Student: The target is a putative microplusin from Ixodes: MKALLFTMTALLLCYSSVSLDYCELEYPDLHKWAVCVGLHSSVNLRTRILEVGKTLSCRNFLCTFGKFCLEGSPDMVLPVHFTAERIAELVTLWKECNLGN

The starting design is an 87-residue minibinder: SAQRELLRRVLRSAREFARENREAIRELKEEGDDKEIVRRIKEFIAENGSGLSRSKQFDILSALWEYFMGGYNEAALEDALEFILEN

The predicted pose of the binder on its target:
């Protein structure tokens, strides 16, 4: 019991510190997160998201992130489109936007 | 092409779905049942748009969602559907 509880706690901490898994969100929650990214992202990140969105025939961030999920998991797709600095900002926004709903 | 013709038929059906379901979905929105709204849109796509690419199916989902959650702007819906057809 105690070992299982410790293991589950450690997995949750690792998961929250490593993973940006917006593809696991139900569509209404993905929409809320995409709006939050639009409101709080830096100009550098926002501009790059818009650039990539144009190549996907997208007119908003929800479309862009939703179509990323059609390409594959965030761990595989985000490095194709974003620098490590931009990914770090997305990770920060994942944490902040999920907490601030 | 056959795919473009299918897309045109599905987009016509999407306009009809939007018109015919406005009131029922307005009630769901007032109840805060956003997941049921998505489910109904996905059901429409499964019944009418399964022959389209996943990208086009997602585009149609997004357009209908924005229509229902964005205040039933008919001009915006038509613009979105024309964009889907053109791109």
């Amino acid at each position: 019991m105690k070992a299982l509880l410790f293991t589950m706690t450690a997995l949750l901490l690792c998961y929250s510190s490593v993973s940006l898994d917006y593809c696991e969100l139900e569509y209404p929650d993905l929409h809320k997160w995409a709006v939050c990214v639009g409101l709080h992202s830096s100009v550098n990140l926002r501009t790059r998201i818009l650039e990539v969105g144009k190549t996907l025939s997208c007119r908003n961030f929800l479309c862009t992130f939703g179509k990323f999920c059609l390409e594959g998991s965030p761990d595989m797709v985000l490095p194709v489109h974003f620098t490590a600095e931009r990914i770090a900002e997305l990770v920060t926004l994942w944490k902040e936007c999920n907490l601030g709903n | 092409s056959a795919q473009r013709e299918l897309l045109r038929r599905v987009l016509r059906s999407a306009r009809e779905f939007a018109r015919e379901n406005r009131e029922a979905i307005r009630e769901l929105k007032e109840e805060g049942d956003d997941k049921e709204i998505v489910r109904r849109i996905k059901e429409f796509i499964a019944e009418n748009g399964s022959g389209l690419s996943r990208s086009k199916q997602f585009d149609i989902l997004s357009a209908l969602w924005e229509y229902f959650m964005g205040g039933y702007n008919e001009a915006a819906l038509e613009d979105a559907l024309e964009f889907i057809l053109e791109n």

How do they fit together?

Tutor: Both the structures and the effects on binding are computed estimates, untested by experiment. The binder's third helix supplies most contacts. F58 lies against target Y27, C63, G66 and K67, L61 against target Y27, and R54 against target L70. W65 covers target Y27 and P28 and hydrogen-bonds to H31. Target K67 takes a hydrogen bond from binder S55 and a salt bridge from D59.

From the second helix, D34 meets target P28, and V38 meets target Y27 and P28. From the fourth, D79 pairs with target R59, while F83 rests on target S57 and R59.

Student: Each variant builds on the best design so far, the incumbent. How do the binder replacements R54I, W65L and F83Y alter recognition?

Tutor: Predicted recognition worsens sharply. I54 and Y83 keep their predecessors' partners, but L65 loses target P28 and H31, touching Y27 and L62 instead. D79's salt bridge also goes. Despite new contacts elsewhere, losing tryptophan's broad ring may be costly.

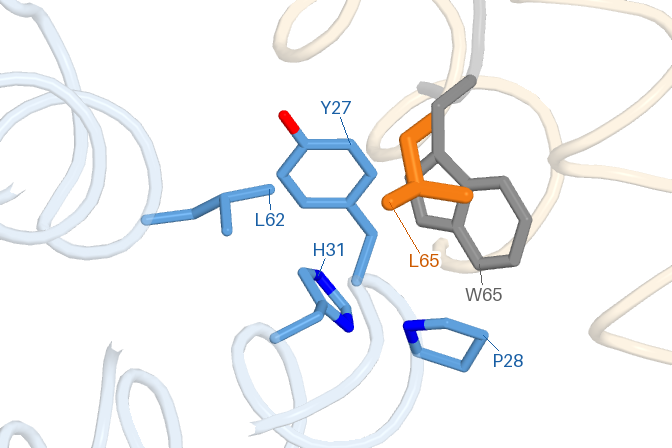
W65L beside target Y27, P28, H31 and L62, with old side chains gray, new ones orange and target residues blue. Only one of the repeated predictions is pictured each time, with dashes for its possible hydrogen bonds; the text counts only contacts that most of the models share.

Student: Are K35N, R54K and S55A harmful or helpful?

Tutor: Helpful, the prediction says, and this becomes the incumbent. K54 keeps target L70, and N35, like the lysine, grazes target E26 and P28. A55 gives up the hydrogen bond to target K67, and W65 loses its bond to target H31. Neither bond seems essential, but the contacts don't explain the gain.

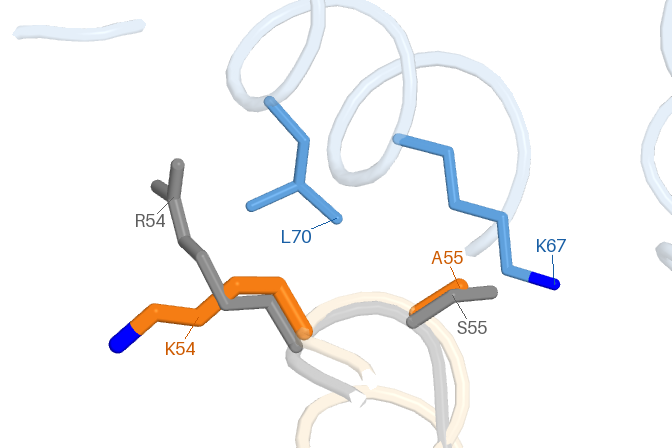
S55A and R54K beside target K67 and L70.

Student: Do K54L and A55I favour binding?

Tutor: They strongly disfavour it in the model. I55 presses on target K67, which alanine only brushed, while L54 nearly loses target L70. Position 54 may need a longer side chain, or 55 a smaller one.

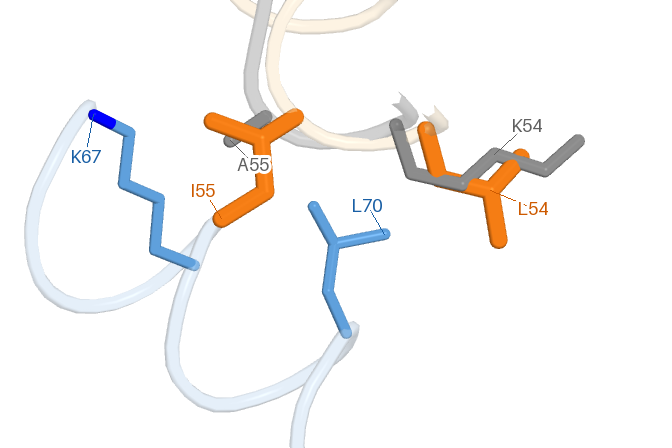
A55I and K54L beside target K67 and L70.

Student: What do S1D, R12E and G71D do to recognition?

Tutor: It is predicted to worsen, although W65 regains its bond to target H31. None of these positions steadily touches the target, before or after. All add negative charge, so the effect could be electrostatic or act through the binder's fold.

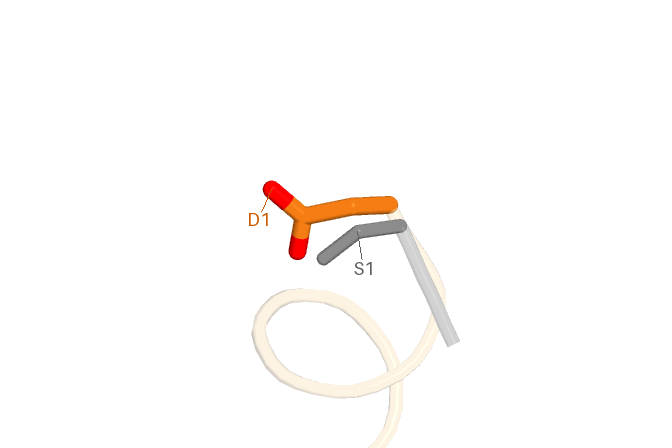
S1D, with no target residue close enough to draw.

Student: Do A55K and F58M help or harm the complex?

Tutor: The computed harm is large, with no reliable pose emerging. Methionine lacks the flat ring that spanned target Y27, C63 and G66, and K55 puts positive charge near target K67. Either could be responsible.

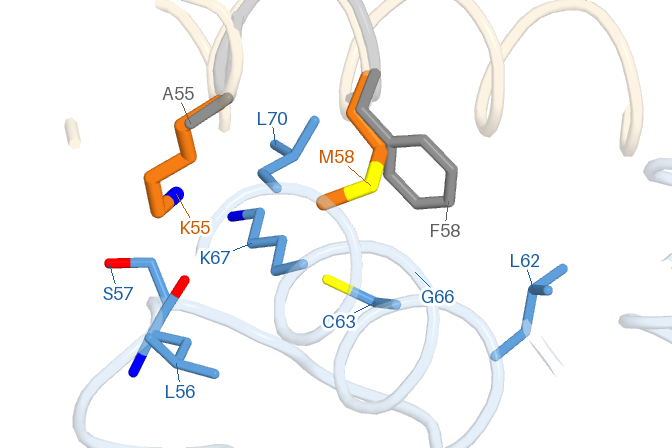
F58M and A55K overlaid on the incumbent's pose, with target L56, S57, L62, C63, G66, K67 and L70.

Student: Is binding favoured by K54R and E66D?

Tutor: The prediction favours it, so both carry forward. R54 still meets target L70, and the shorter D66 still skims target H31. F58 trades target C63 for L62, a modest shift that leaves the cause unclear.

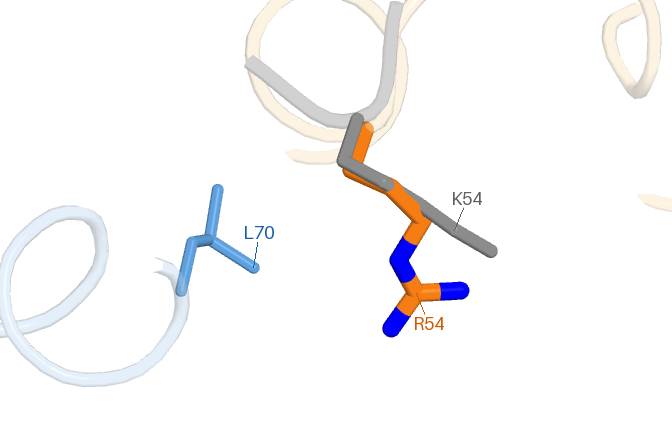
K54R beside target L70.

Student: How does recognition respond to D34S and N35D?

Tutor: Modelled recognition falls steeply. S34 keeps target P28, but D35 loses asparagine's light touch on target E26, perhaps because the two acids repel. Binder S62 also loses the incumbent's hydrogen bond to target Y27.

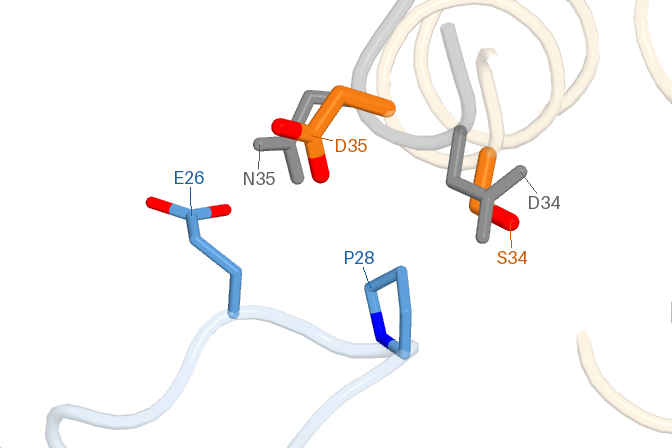
D34S and N35D beside target E26 and P28.

Student: Are N35I, V38F and D66T helpful or harmful?

Tutor: Very harmful, by prediction, and the binder cannot be placed confidently. Positions 35 and 66 were peripheral, but V38 sat against target Y27 and P28, where phenylalanine may be too bulky.

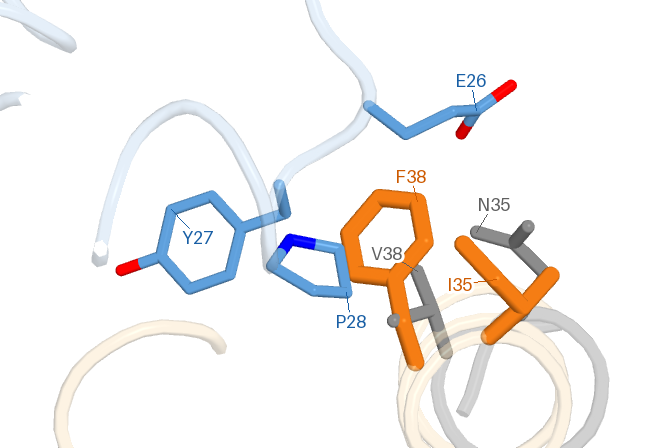
V38F and N35I beside target E26, Y27 and P28.

Student: Do S62D and F83Y favour or disfavour binding?

Tutor: They are expected to disfavour it. D62 keeps serine's hydrogen bond to target Y27 and adds one to N60, while Y83 retains target S57 and R59. The extra bond may not repay the cost of stripping water from a carboxylate.

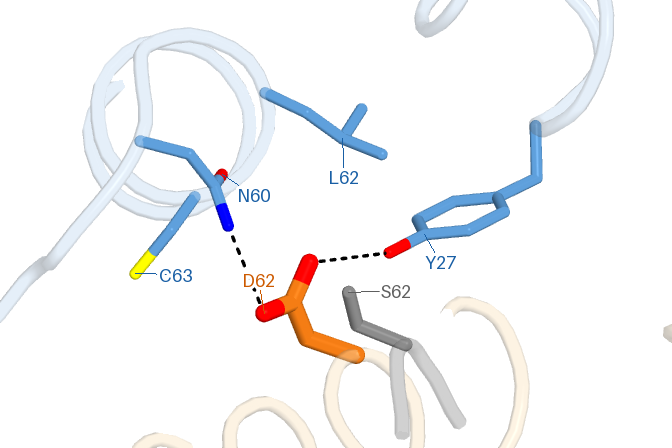
S62D beside target Y27, N60, L62 and C63.

Student: How do F58L, D59H and D66F change recognition?

Tutor: It deteriorates greatly in the model, leaving no trustworthy pose. The ring at 58 and the acid that paired with target K67 both go, while bulk arrives near target H31. Their effects cannot be separated.

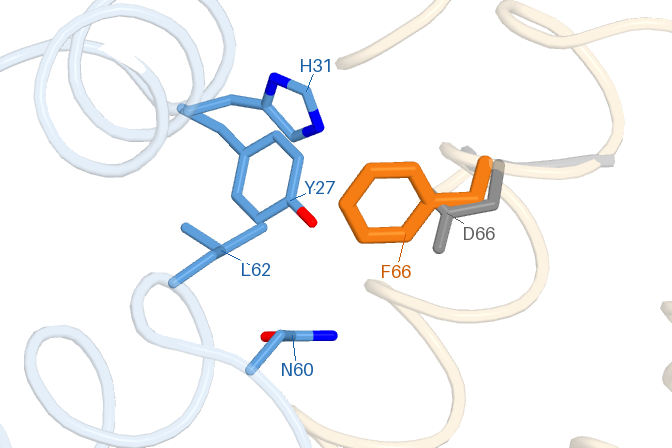
D66F overlaid on the incumbent's pose, with target Y27, H31, N60 and L62.

Student: Would D34Y, F58L and D66H harm or help?

Tutor: Severe harm is predicted, again without a dependable pose. D59 is retained this time, so keeping that acid is not enough. Leucine may cover target Y27, L62 and G66 poorly, though the new rings near target P28 and H31 are also suspects.

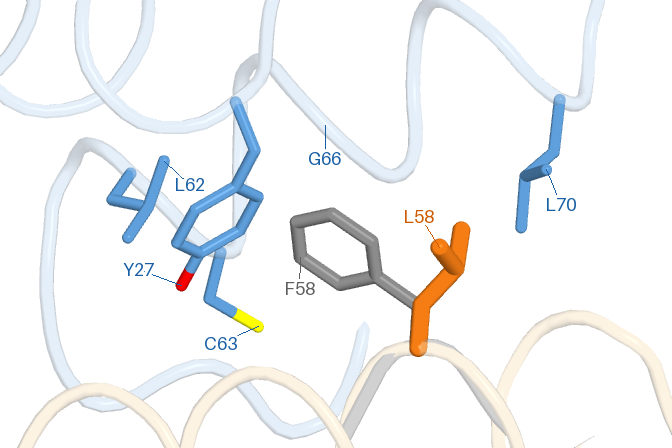
F58L overlaid on the incumbent's pose, with target Y27, L62, C63, G66 and L70.

Student: Does binding benefit from L61Y and F83Y?

Tutor: Predicted binding suffers badly, and the placement becomes uncertain. Earlier variants with Y83 still docked, which points toward L61Y. Tyrosine may not fit where leucine nestled against target Y27.

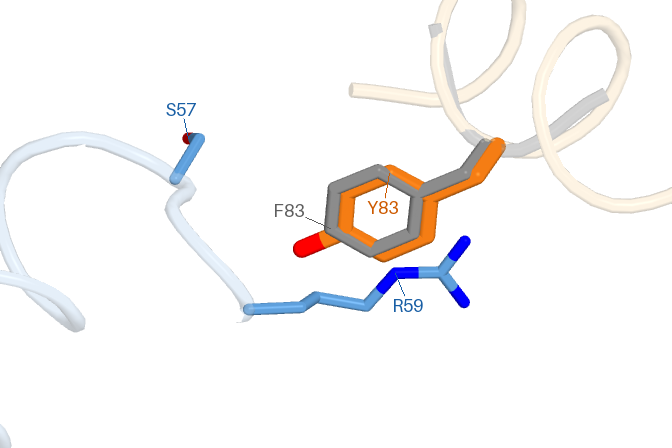
F83Y overlaid on the incumbent's pose, with target S57 and R59.

Student: What happens to recognition with L61Y, A80W and F83Q?

Tutor: Computed recognition is far poorer, with no convincing pose. Besides repeating L61Y, this removes the ring lying on target S57 and R59 and puts a large one where A80 only grazed that arginine.

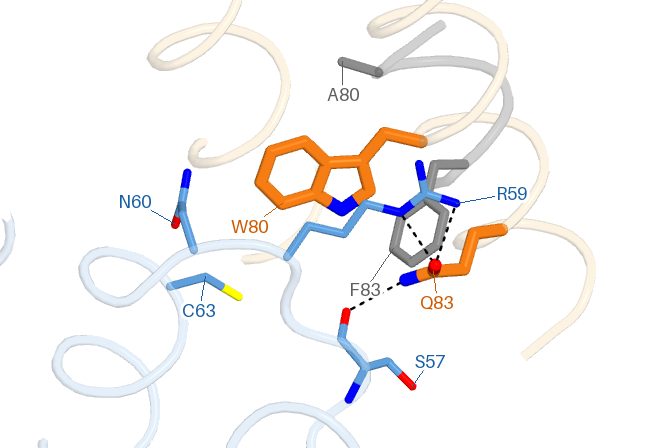
F83Q and A80W beside target S57, R59, N60 and C63.

Student: Are A80P and N87Y harmful or helpful?

Tutor: Markedly harmful in the prediction. P80 and Y87 still only brush target R59 and S57, respectively, but D79 loses its salt bridge to target R59. Proline cannot donate a backbone hydrogen bond and may distort the fourth helix.

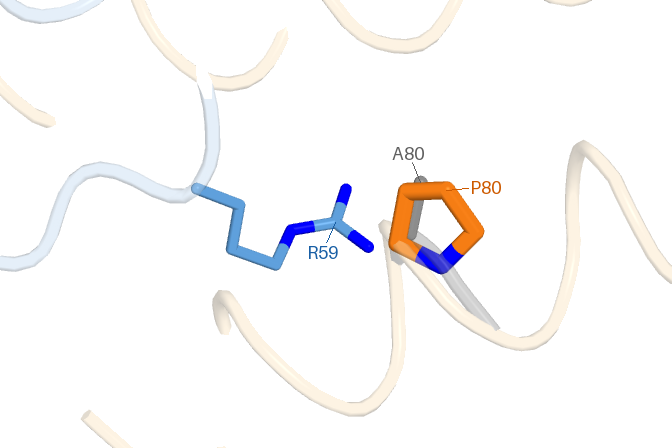
A80P beside target R59.

Student: Do R54I and W65F favour binding?

Tutor: The model disfavours them heavily. I54 retains target L70. F65 touches target P28 and H31 but leaves Y27, which also loses its hydrogen bond from binder S62. A smaller ring may not substitute for tryptophan, but both variants altering W65 also carry R54I, so the blame is unresolved.

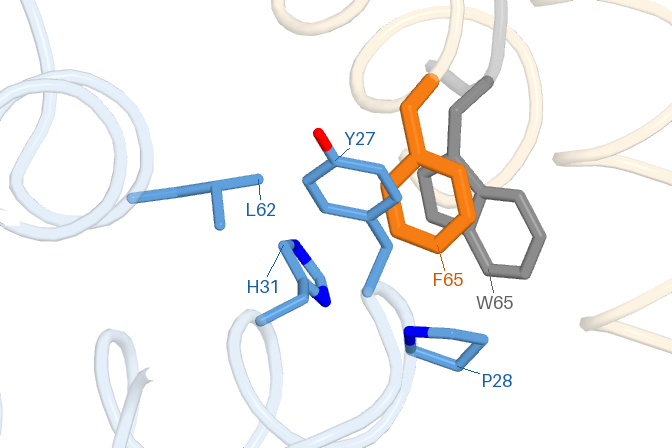
W65F beside target Y27, P28, H31 and L62.

Student: How do D34N, D66Y and F83T affect recognition?

Tutor: A large decline is predicted, and no pose is credible. The charge beside target P28 goes, as does the ring on target S57 and R59. Tyrosine might also crowd target H31, which aspartate hardly touched.

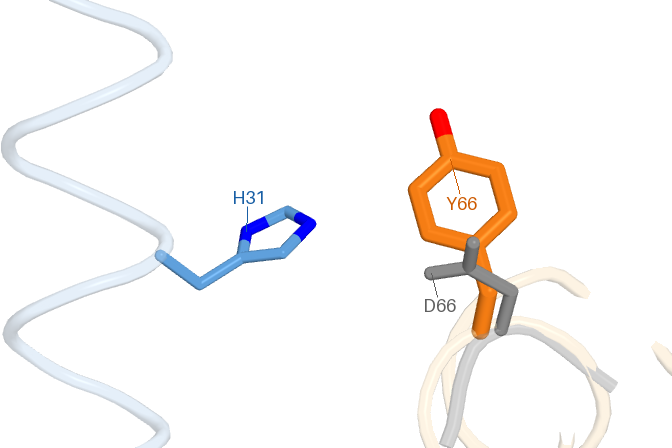
D66Y overlaid on the incumbent's pose, with target H31.

Student: Do R54K and S62G hurt or help?

Tutor: They are predicted to help, giving a new incumbent. K54 keeps target L70, G62 gives up the hydrogen bond to target Y27, and F58 returns from target L62 to C63. Glycine might let the helix settle more comfortably, but neither replacement is tested alone.

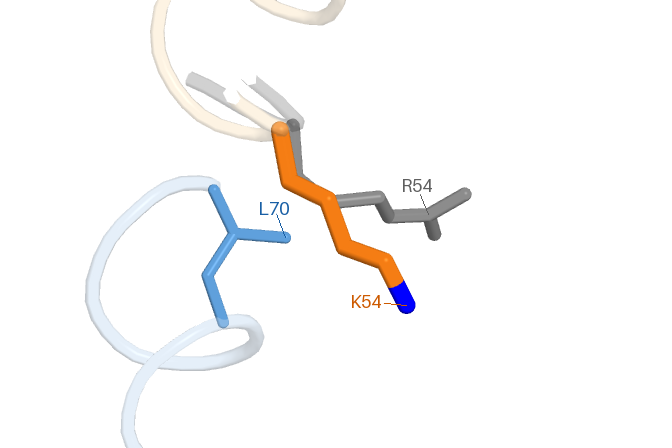
R54K beside target L70.

Student: Do D59Y and F83H favour or disfavour binding?

Tutor: Modelled binding is strongly disfavoured, with no secure pose. Tyrosine cannot form aspartate's salt bridge to target K67, and histidine offers target S57 and R59 a smaller, more polar ring. Both may matter.

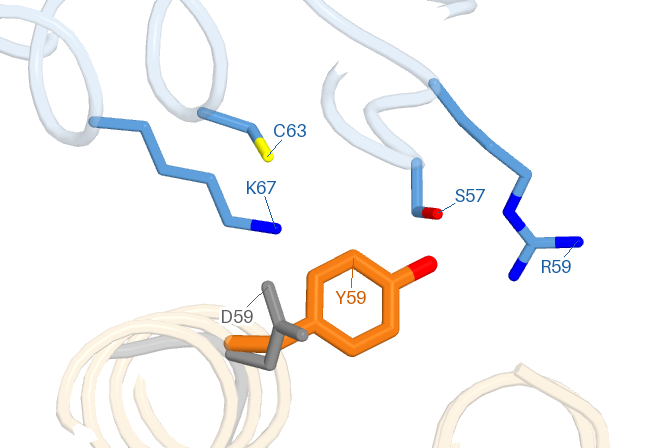
D59Y overlaid on the incumbent's pose, with target S57, R59, C63 and K67.

Student: Which design is best overall?

Tutor: The one carrying K35N, R54K, S55A, S62G and E66D: SAQRELLRRVLRSAREFARENREAIRELKEEGDDNEIVRRIKEFIAENGSGLSKAKQFDILGALWDYFMGGYNEAALEDALEFILEN

It is predicted to be far better than the start, with a confident interface. The main packing residues and both salt bridges remain, and binder N87 makes a backbone hydrogen bond to target S57.

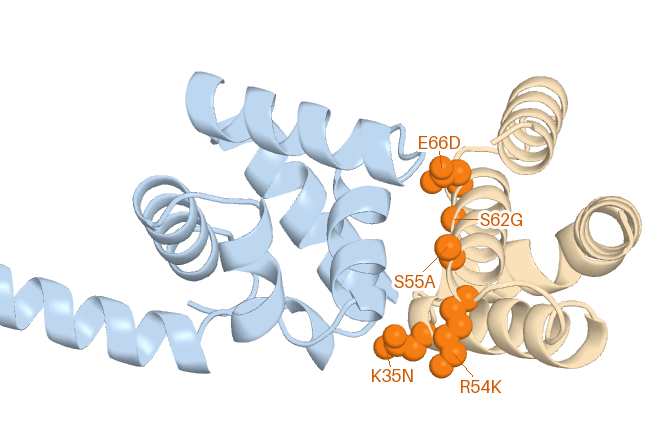
The final complex, target pale blue and binder pale orange, with side chains differing from the start as orange spheres.

Student: So what does this target want from a binder?

Tutor: The predictions favour hydrophobic cover around target Y27 and P28, with aromatic F58 and W65 beside aliphatic V38 and L61. They favour acids at binder 59 and 79 for target K67 and R59, phenylalanine at 83 against target S57 and R59, and lysine or arginine at 54 along target L70. At the edges, they favour keeping D34, with small residues at 55 and 62, asparagine at 35 and aspartate at 66.

They argue against shrinking the central rings, adding bulk at 38, 55, 61 or 66, placing an acid near target E26, or putting proline in the fourth helix. Because replacements always come in groups, each preference is an inference, and extra hydrogen bonds alone are no guide to a better predicted complex.